Client: The site on this HTH asnC-type domain-containing protein mixes exposed strand backbone, hydrophobic side chains and acidic helix residues. How can a minibinder satisfy them together?

Target: MPYLTCVMTTEADLALISLLRENARASTADLARRLGVSRTTVQSRIEKLEKRGVIEGYTVRIAPEFERDLVRAHVLVTALPKLAPKVETALRSMMAVRTLHSVSGHFDMIVVVEAPSIQELDAVLDRIGALEGVERTMFSIILSTRIDR

Starting binder: MTMLEFYEMYYRSAQEQLRRLNAMLARPEELSGGGIRAIERVVAELNELAAQLERKMAAERAKQ

Predicted starting complex, target first:
Amino acid sequence: MPYLTCVMTTEADLALISLLRENARASTADLARRLGVSRTTVQSRIEKLEKRGVIEGYTVRIAPEFERDLVRAHVLVTALPKLAPKVETALRSMMAVRTLHSVSGHFDMIVVVEAPSIQELDAVLDRIGALEGVERTMFSIILSTRIDR
Amino acid sequence: MTMLEFYEMYYRSAQEQLRRLNAMLARPEELSGGGIRAIERVVAELNELAAQLERKMAAERAKQ
């Protein structure tokens, strides 16, 4: 089970993380120049952040023209309280599930689903509805993402 | 909740979304060209989904 660590993050660490958020493939030379420190210092800081678990990993963002047939949906889920962890585990194993939030309010979870077709979205909705503990779902097709900060 | 009840809930949601999107298309001067294309695509997708849901509901009702 992952655990929360109380980690003190310096202003210098935040600046480095901000630059990596802009371009995770920025060279240590470029990062050093922009931060006003040595390349060795940049390397050391990145390694420390990774070891401490502050940087958990890296990913890629794919250009929209390579994803233009994707169907994205926002799915609200209500689950029986004692089965909610089991529902979350099942959702975590589904590659179509891109985002899962546990929320307060009228629903228990907000799930963002991406599928290559409406047929595959249909299959995803079936699987979610069939999960033991899921009581109610509502879905909305995402027309477009207007802001993604 | 039974699968039939889930299919009925999904169908209702799909129909409500279709109603709202078609209302938006009825006033195209309030939309961009890109917005119109996105809405038309989703309308087609929702119609296809609704048809699939109708078949699934019929199949579930036949099980009794």
């Amino acid at each position: 089970m992952p655990y929360l660590t109380c980690v003190m993050t310096t202003e210098a660490d935040l600046a480095l993380i901000s630059l990596l958020r802009e371009n995770a493939r920025a060279s240590t030379a470029d990062l050093a120049r922009r931060l006003g420190v040595s390349r060795t210092t940049v390397q050391s800081r990145i390694e420390k952040l990774e070891k401490r678990g502050v940087i958990e990993g890296y990913t890629v963002r794919i250009a929209p023209e390579f994803e233009r047939d994707l169907v994205r949906a926002h799915v609200l889920v209500t689950a029986l309280p004692k089965l909610a962890p089991k529902v979350e585990t099942a959702l975590r194993s589904m590659m179509a599930v891109r985002t899962l939030h546990s929320v307060s309010g009228h629903f228990d979870m907000i799930v963002v689903v991406e599928a290559p077709s409406i047929q595959e979205l249909d299959a995803v909705l079936d699987r979610i509805g069939a999960l033991e503990g899921v009581e109610r779902t509502m879905f909305s097709i995402i027309l477009s993402t207007r802001i993604d900060r | 909740m039974t699968m039939l009840e889930f299919y009925e809930m999904y169908y209702r949601s799909a129909q409500e979304q279709l109603r709202r999107l078609n209302a938006m298309l009825a006033r195209p001067e309030e939309l961009s060209g890109g917005g119109i294309r996105a809405i038309e695509r989703v309308v087609a997708e929702l119609n296809e989904l609704a048809a699939q849901l109708e078949r699934k509901m019929a199949a579930e009702r036949a099980k009794q």

Consultant: Every structure and binding effect discussed here is a computational prediction, not a measurement.

Client: Which way does affinity shift with binder methionine 9 to aspartate and serine 13 to glutamine?

Consultant: Likely far upward, making this the parent sequence. In the binder's first helix, Gln13 keeps serine's hydrogen bond to the target's Phe139 backbone and, being longer, also reaches the Thr137 backbone. Asp9 only grazes target Arg136, where methionine packs. Neither replacement earns sole credit.

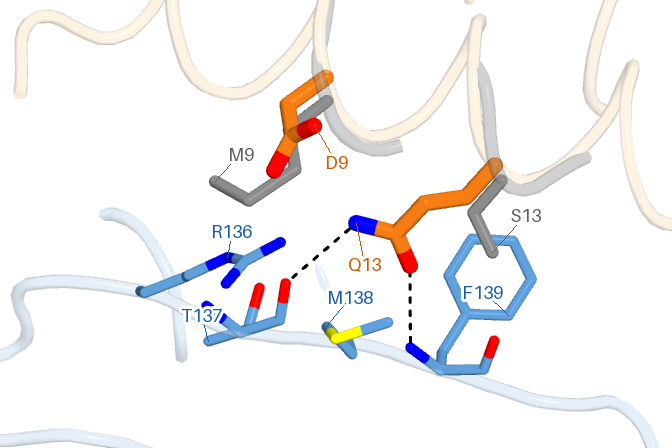
Methionine 9 to aspartate and serine 13 to glutamine beside Arg136 through Phe139, with old side chains gray, new ones orange and target residues blue. Each close-up shows one of several predicted models, with close polar atoms joined by dashes; the text counts only contacts that most of the models share.

Client: What follows from glutamine 13 to glutamate with isoleucine 39 to methionine?

Consultant: Predicted binding weakens, so the parent stays. Glutamate cannot donate a side-chain hydrogen bond, which may explain the lost link to target Thr137. Met39 also loosens contact with target Leu143.

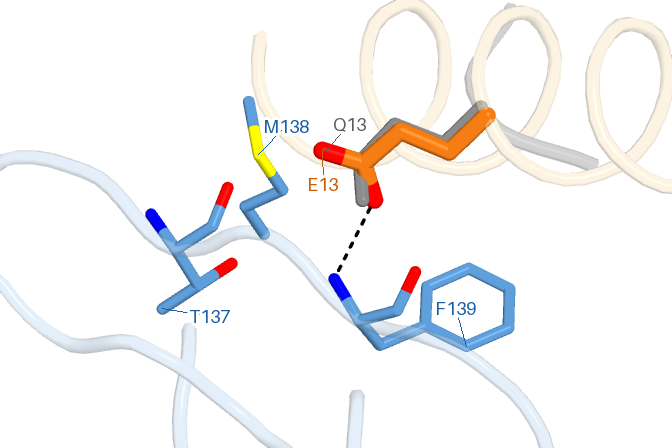
Glutamine 13 to glutamate beside target Thr137, Met138 and Phe139.

Client: Would glutamine 17 to methionine with leucine 49 to asparagine help?

Consultant: No, modelled engagement seems about unchanged, and neither is kept. The binder docks differently: Met17 trades backbone hydrogen bonds for packing around target His74 and Phe139, while Asn49 bonds to the target's Ile141 and Leu143 backbone.

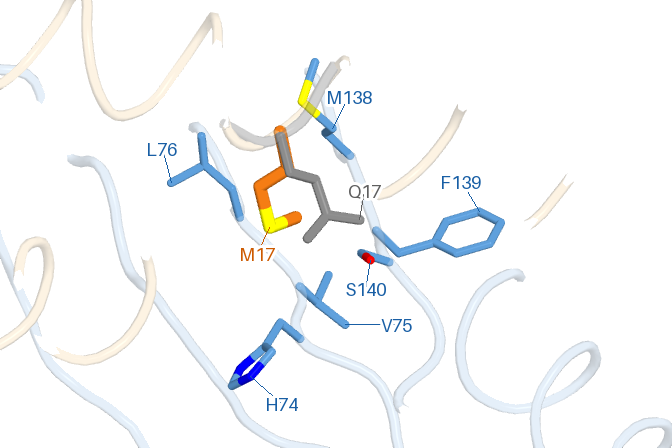
Glutamine 17 to methionine near target His74 and Phe139, with the old binder overlaid on the new pose.

Client: Where does leucine 49 to proline send affinity?

Consultant: Likely far downward, so leucine stays. Leu49 rests against target Ile118, Asp122 and Phe139, whereas the variant has no reliable placement. Proline probably disrupts the second helix.

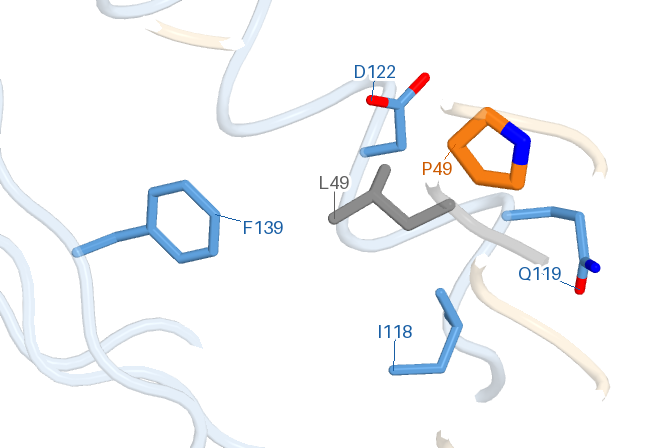
Leucine 49 to proline near target Ile118, Asp122 and Phe139.

Client: What do glutamine 17 to methionine and glutamate 48 to phenylalanine do?

Consultant: Computed binding becomes much weaker, and both are dropped. Packing survives, but position 17 loses its hydrogen bonds to the target's Phe139 and Ile141 backbone, and position 48 its bond to target Gln119. Nonpolar contact seems a poor substitute here.

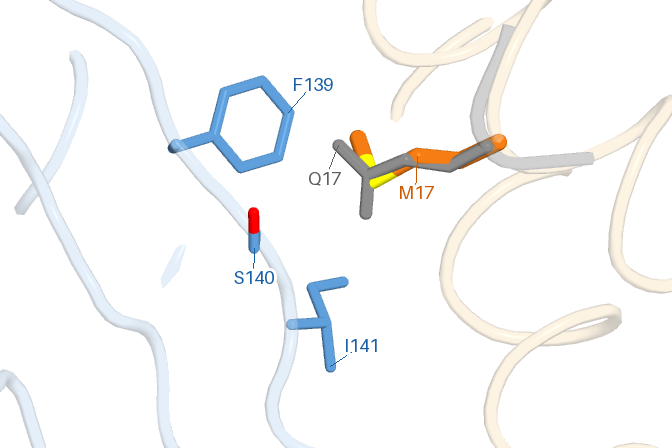
Glutamine 17 to methionine beside target Phe139, Ser140 and Ile141.

Client: Would you expect lysine 56 to arginine to help?

Consultant: Yes, it is predicted to help, and it joins the parent. Both residues form salt bridges with target Asp122 and Asp126. The benefit may come from a shifted pose that brings binder Phe6 and Tyr7 against Asp126.

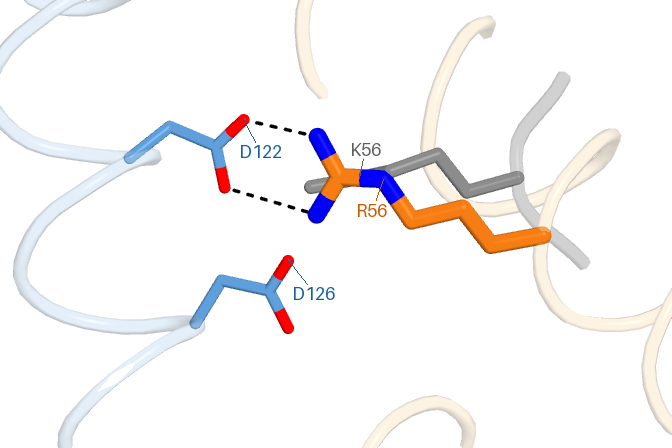
Lysine 56 to arginine beside target Asp122 and Asp126.

Client: Predict the direction for tyrosine 10 to arginine with glutamate 45 to asparagine.

Consultant: Expected affinity drops sharply, so the parent stands. There, Tyr10 hydrogen-bonds to target Asp122 and lies against Leu125 and Phe139, while Glu45 bonds to the target's Ile118 backbone. The variant's placement is too uncertain to assign contacts.

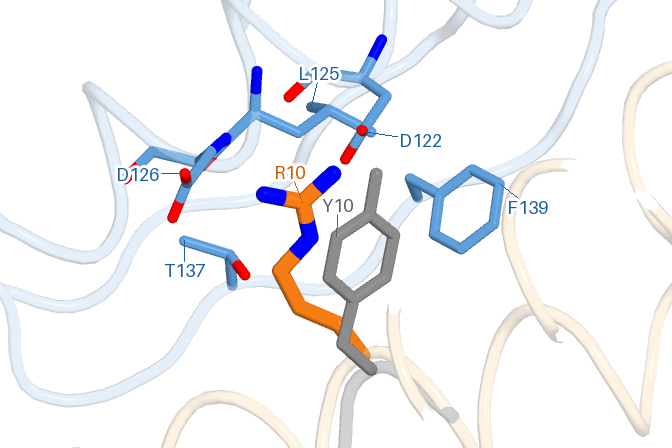
Tyrosine 10 to arginine, overlaid on the earlier pose, near target Asp122, Leu125 and Phe139.

Client: What consequence does glycine 34 to aspartate have?

Consultant: Modelled binding becomes weaker, and glycine stays. Neither residue at this second-helix position touches the target consistently, so contacts do not explain it.

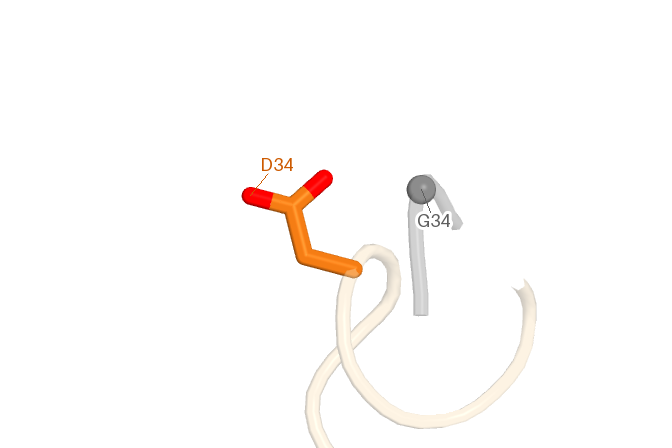
Glycine 34 to aspartate, with no target residue close enough to draw.

Client: Should methionine 3 to threonine with tyrosine 10 to alanine help?

Consultant: No, the pair is predicted to hinder engagement greatly and is discarded. Thr3 lets go of target Ala130, and Ala10 merely brushes Phe139, losing tyrosine's contacts with Asp122 and Leu125. The smaller side chains probably leave this surface uncovered.

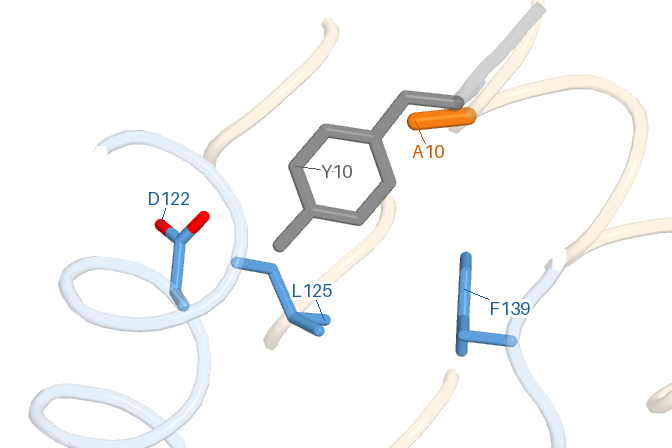
Tyrosine 10 to alanine near target Asp122, Leu125 and Phe139.

Client: How does affinity move with methionine 1 to lysine and glutamine 17 to glutamate?

Consultant: It likely falls steeply, so neither is kept. Glu17 loses glutamine's bonds to the target backbone, plausibly for want of a donor. Lys1 gives up packing against target Glu135, and a salt bridge between binder Asp9 and target Arg136 disappears.

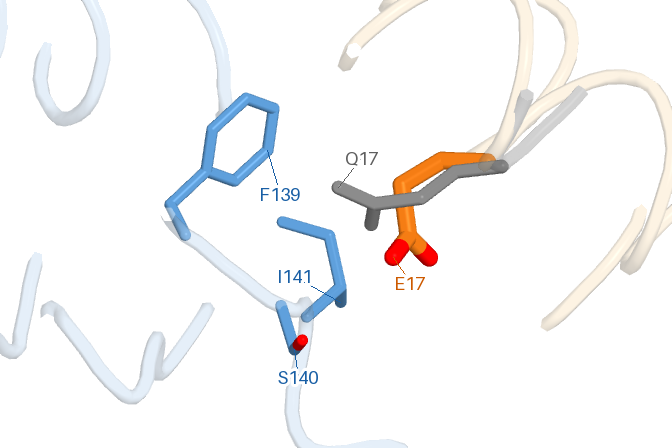
Glutamine 17 to glutamate beside target Phe139, Ser140 and Ile141.

Client: What comes of phenylalanine 6 to arginine, tyrosine 10 to arginine and glutamate 45 to asparagine?

Consultant: Predicted binding becomes stronger, and all three enter the parent sequence. In a shifted pose, Arg10 pairs its charge with target Asp122 and Asp126 while still covering Leu125 and Phe139. Arg6 lies against target Gly129 and Ala130, and Asn45 against Ile118. The other two replacements fare badly without Arg6, so it matters in this combination, perhaps because removing Phe6 frees Asp126 for Arg10.

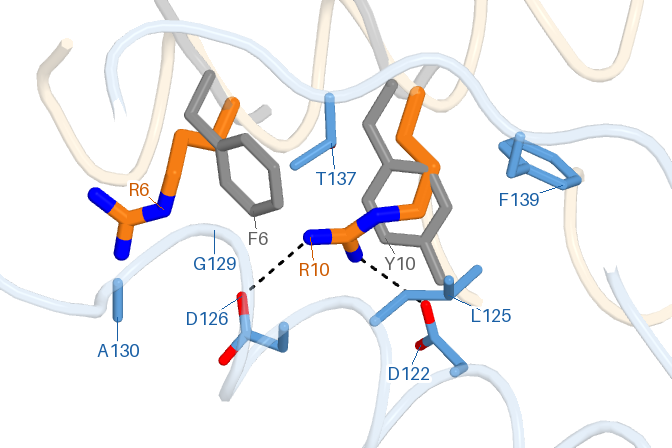
Phenylalanine 6 and tyrosine 10 to arginine near target Asp122, Asp126 and Gly129.

Client: Which way does valine 42 to leucine move affinity?

Consultant: Likely far downward, so valine stays. Both contact target Ile141 and Leu143, but binder Gln52 loses its hydrogen bond to target Asp122. Extra bulk may disturb the helix's seating, though the contacts explain little.

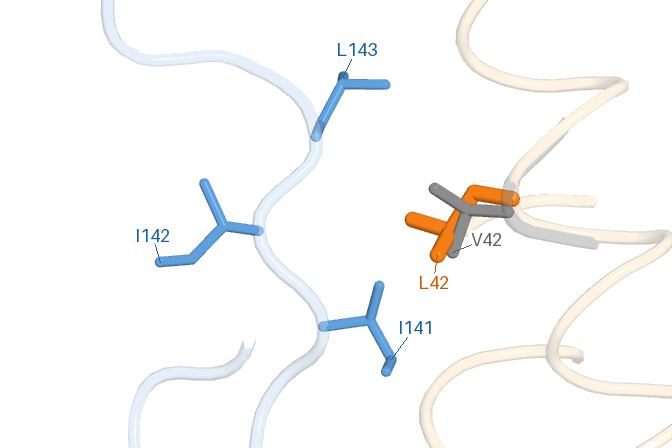
Valine 42 to leucine beside target Ile141, Ile142 and Leu143.

Client: Would valine 42 to alanine help?

Consultant: No, computed engagement seems about the same, and valine remains. Alanine scarcely reaches target Ile141 and Leu143, suggesting that this position tolerates trimming better than enlargement.

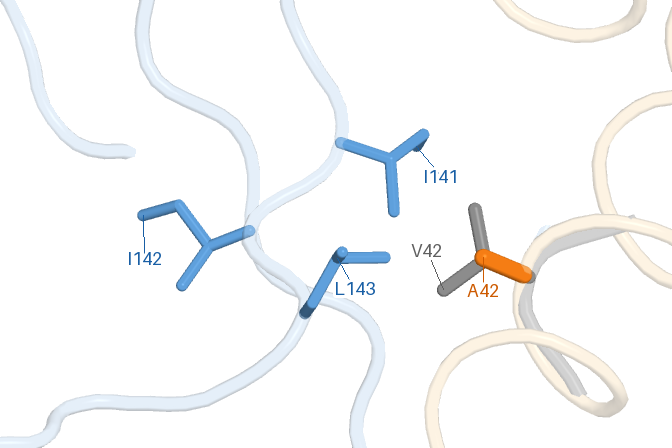
Valine 42 to alanine beside target Ile141, Ile142 and Leu143.

Client: What results from glutamine 17 to glutamate, valine 42 to glycine and leucine 53 to methionine?

Consultant: Predicted binding becomes much weaker, and the parent stands. Glu17 keeps the backbone bond to target Ile141 but loses that to Phe139. Gly42 sheds packing and may loosen the helix, while position 53 still only grazes target Asp122. This trial cannot apportion blame.

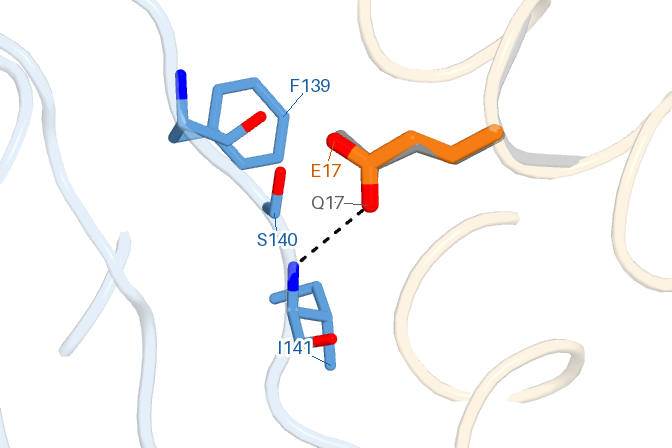
Glutamine 17 to glutamate near target Phe139, Ser140 and Ile141.

Client: Would arginine 6 to tyrosine with arginine 10 to tyrosine help?

Consultant: No, modelled engagement suffers greatly, so both arginines stay. The pose shifts, leaving Tyr6 skimming target Arg146 and Tyr10 without a lasting partner. Losing the salt bridges to target Asp122 and Asp126 probably contributes.

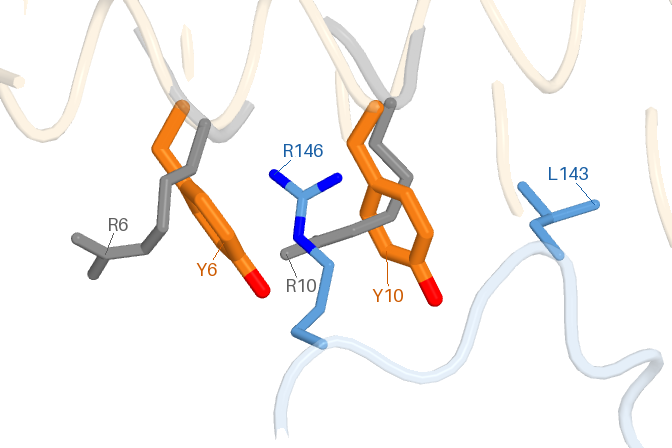
Arginines 6 and 10 to tyrosine, with target Leu143 and Arg146 and the old binder overlaid on the new pose.

Client: Where does affinity go with glutamine 13 to asparagine, glutamate 48 to isoleucine and glutamine 52 to arginine?

Consultant: Likely in neither direction, so the parent stays. The shorter Asn13 misses target Thr137, and Ile48 cannot hydrogen-bond to Gln119. Arg52 turns a hydrogen bond with target Asp122 into a salt bridge, possibly compensating.

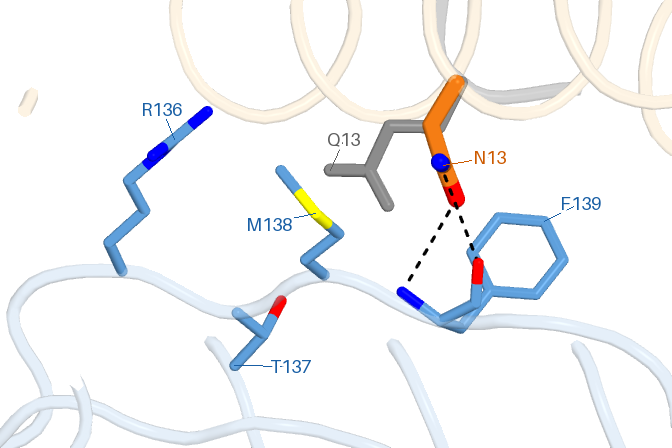
Glutamine 13 to asparagine beside target Arg136 through Phe139.

Client: Which design is best overall?

Consultant: The one carrying Arg6, Asp9, Arg10, Gln13, Asn45 and Arg56, predicted to bind far better than the start: MTMLERYEDRYRQAQEQLRRLNAMLARPEELSGGGIRAIERVVANLNELAAQLERRMAAERAKQ

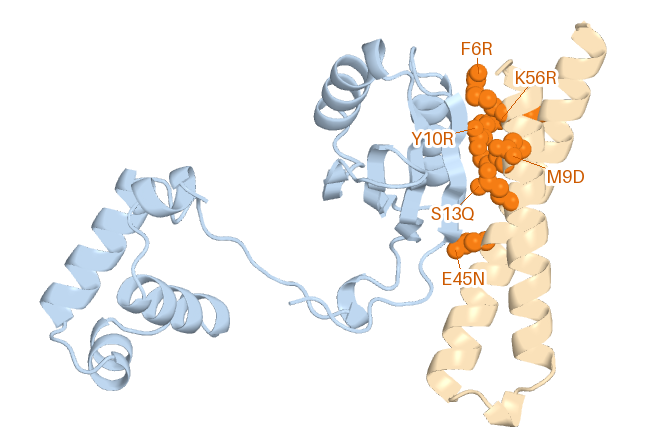
The final complex, with the target pale blue, the binder pale orange and changed side chains as orange spheres.

Client: What does this target want from a binder?

Consultant: The predictions favor glutamines at binder positions 13 and 17, hydrogen-bonding to the target's strand backbone at Thr137, Phe139 and Ile141. They favor complementary charges: binder Arg10, accompanied by Arg6, against target Asp122 and Asp126, Arg56 against Asp122, and Asp9 against Arg136. Binder Val42, Leu46 and Leu49 supply hydrophobic cover for target Ile118, Phe139, Ile141 and Leu143.

They disfavor proline at binder position 49, leucine at 42 and aspartate at 34. Judging only from combined replacements, they also disfavor glutamate at 13 or 17 and alanine at 10.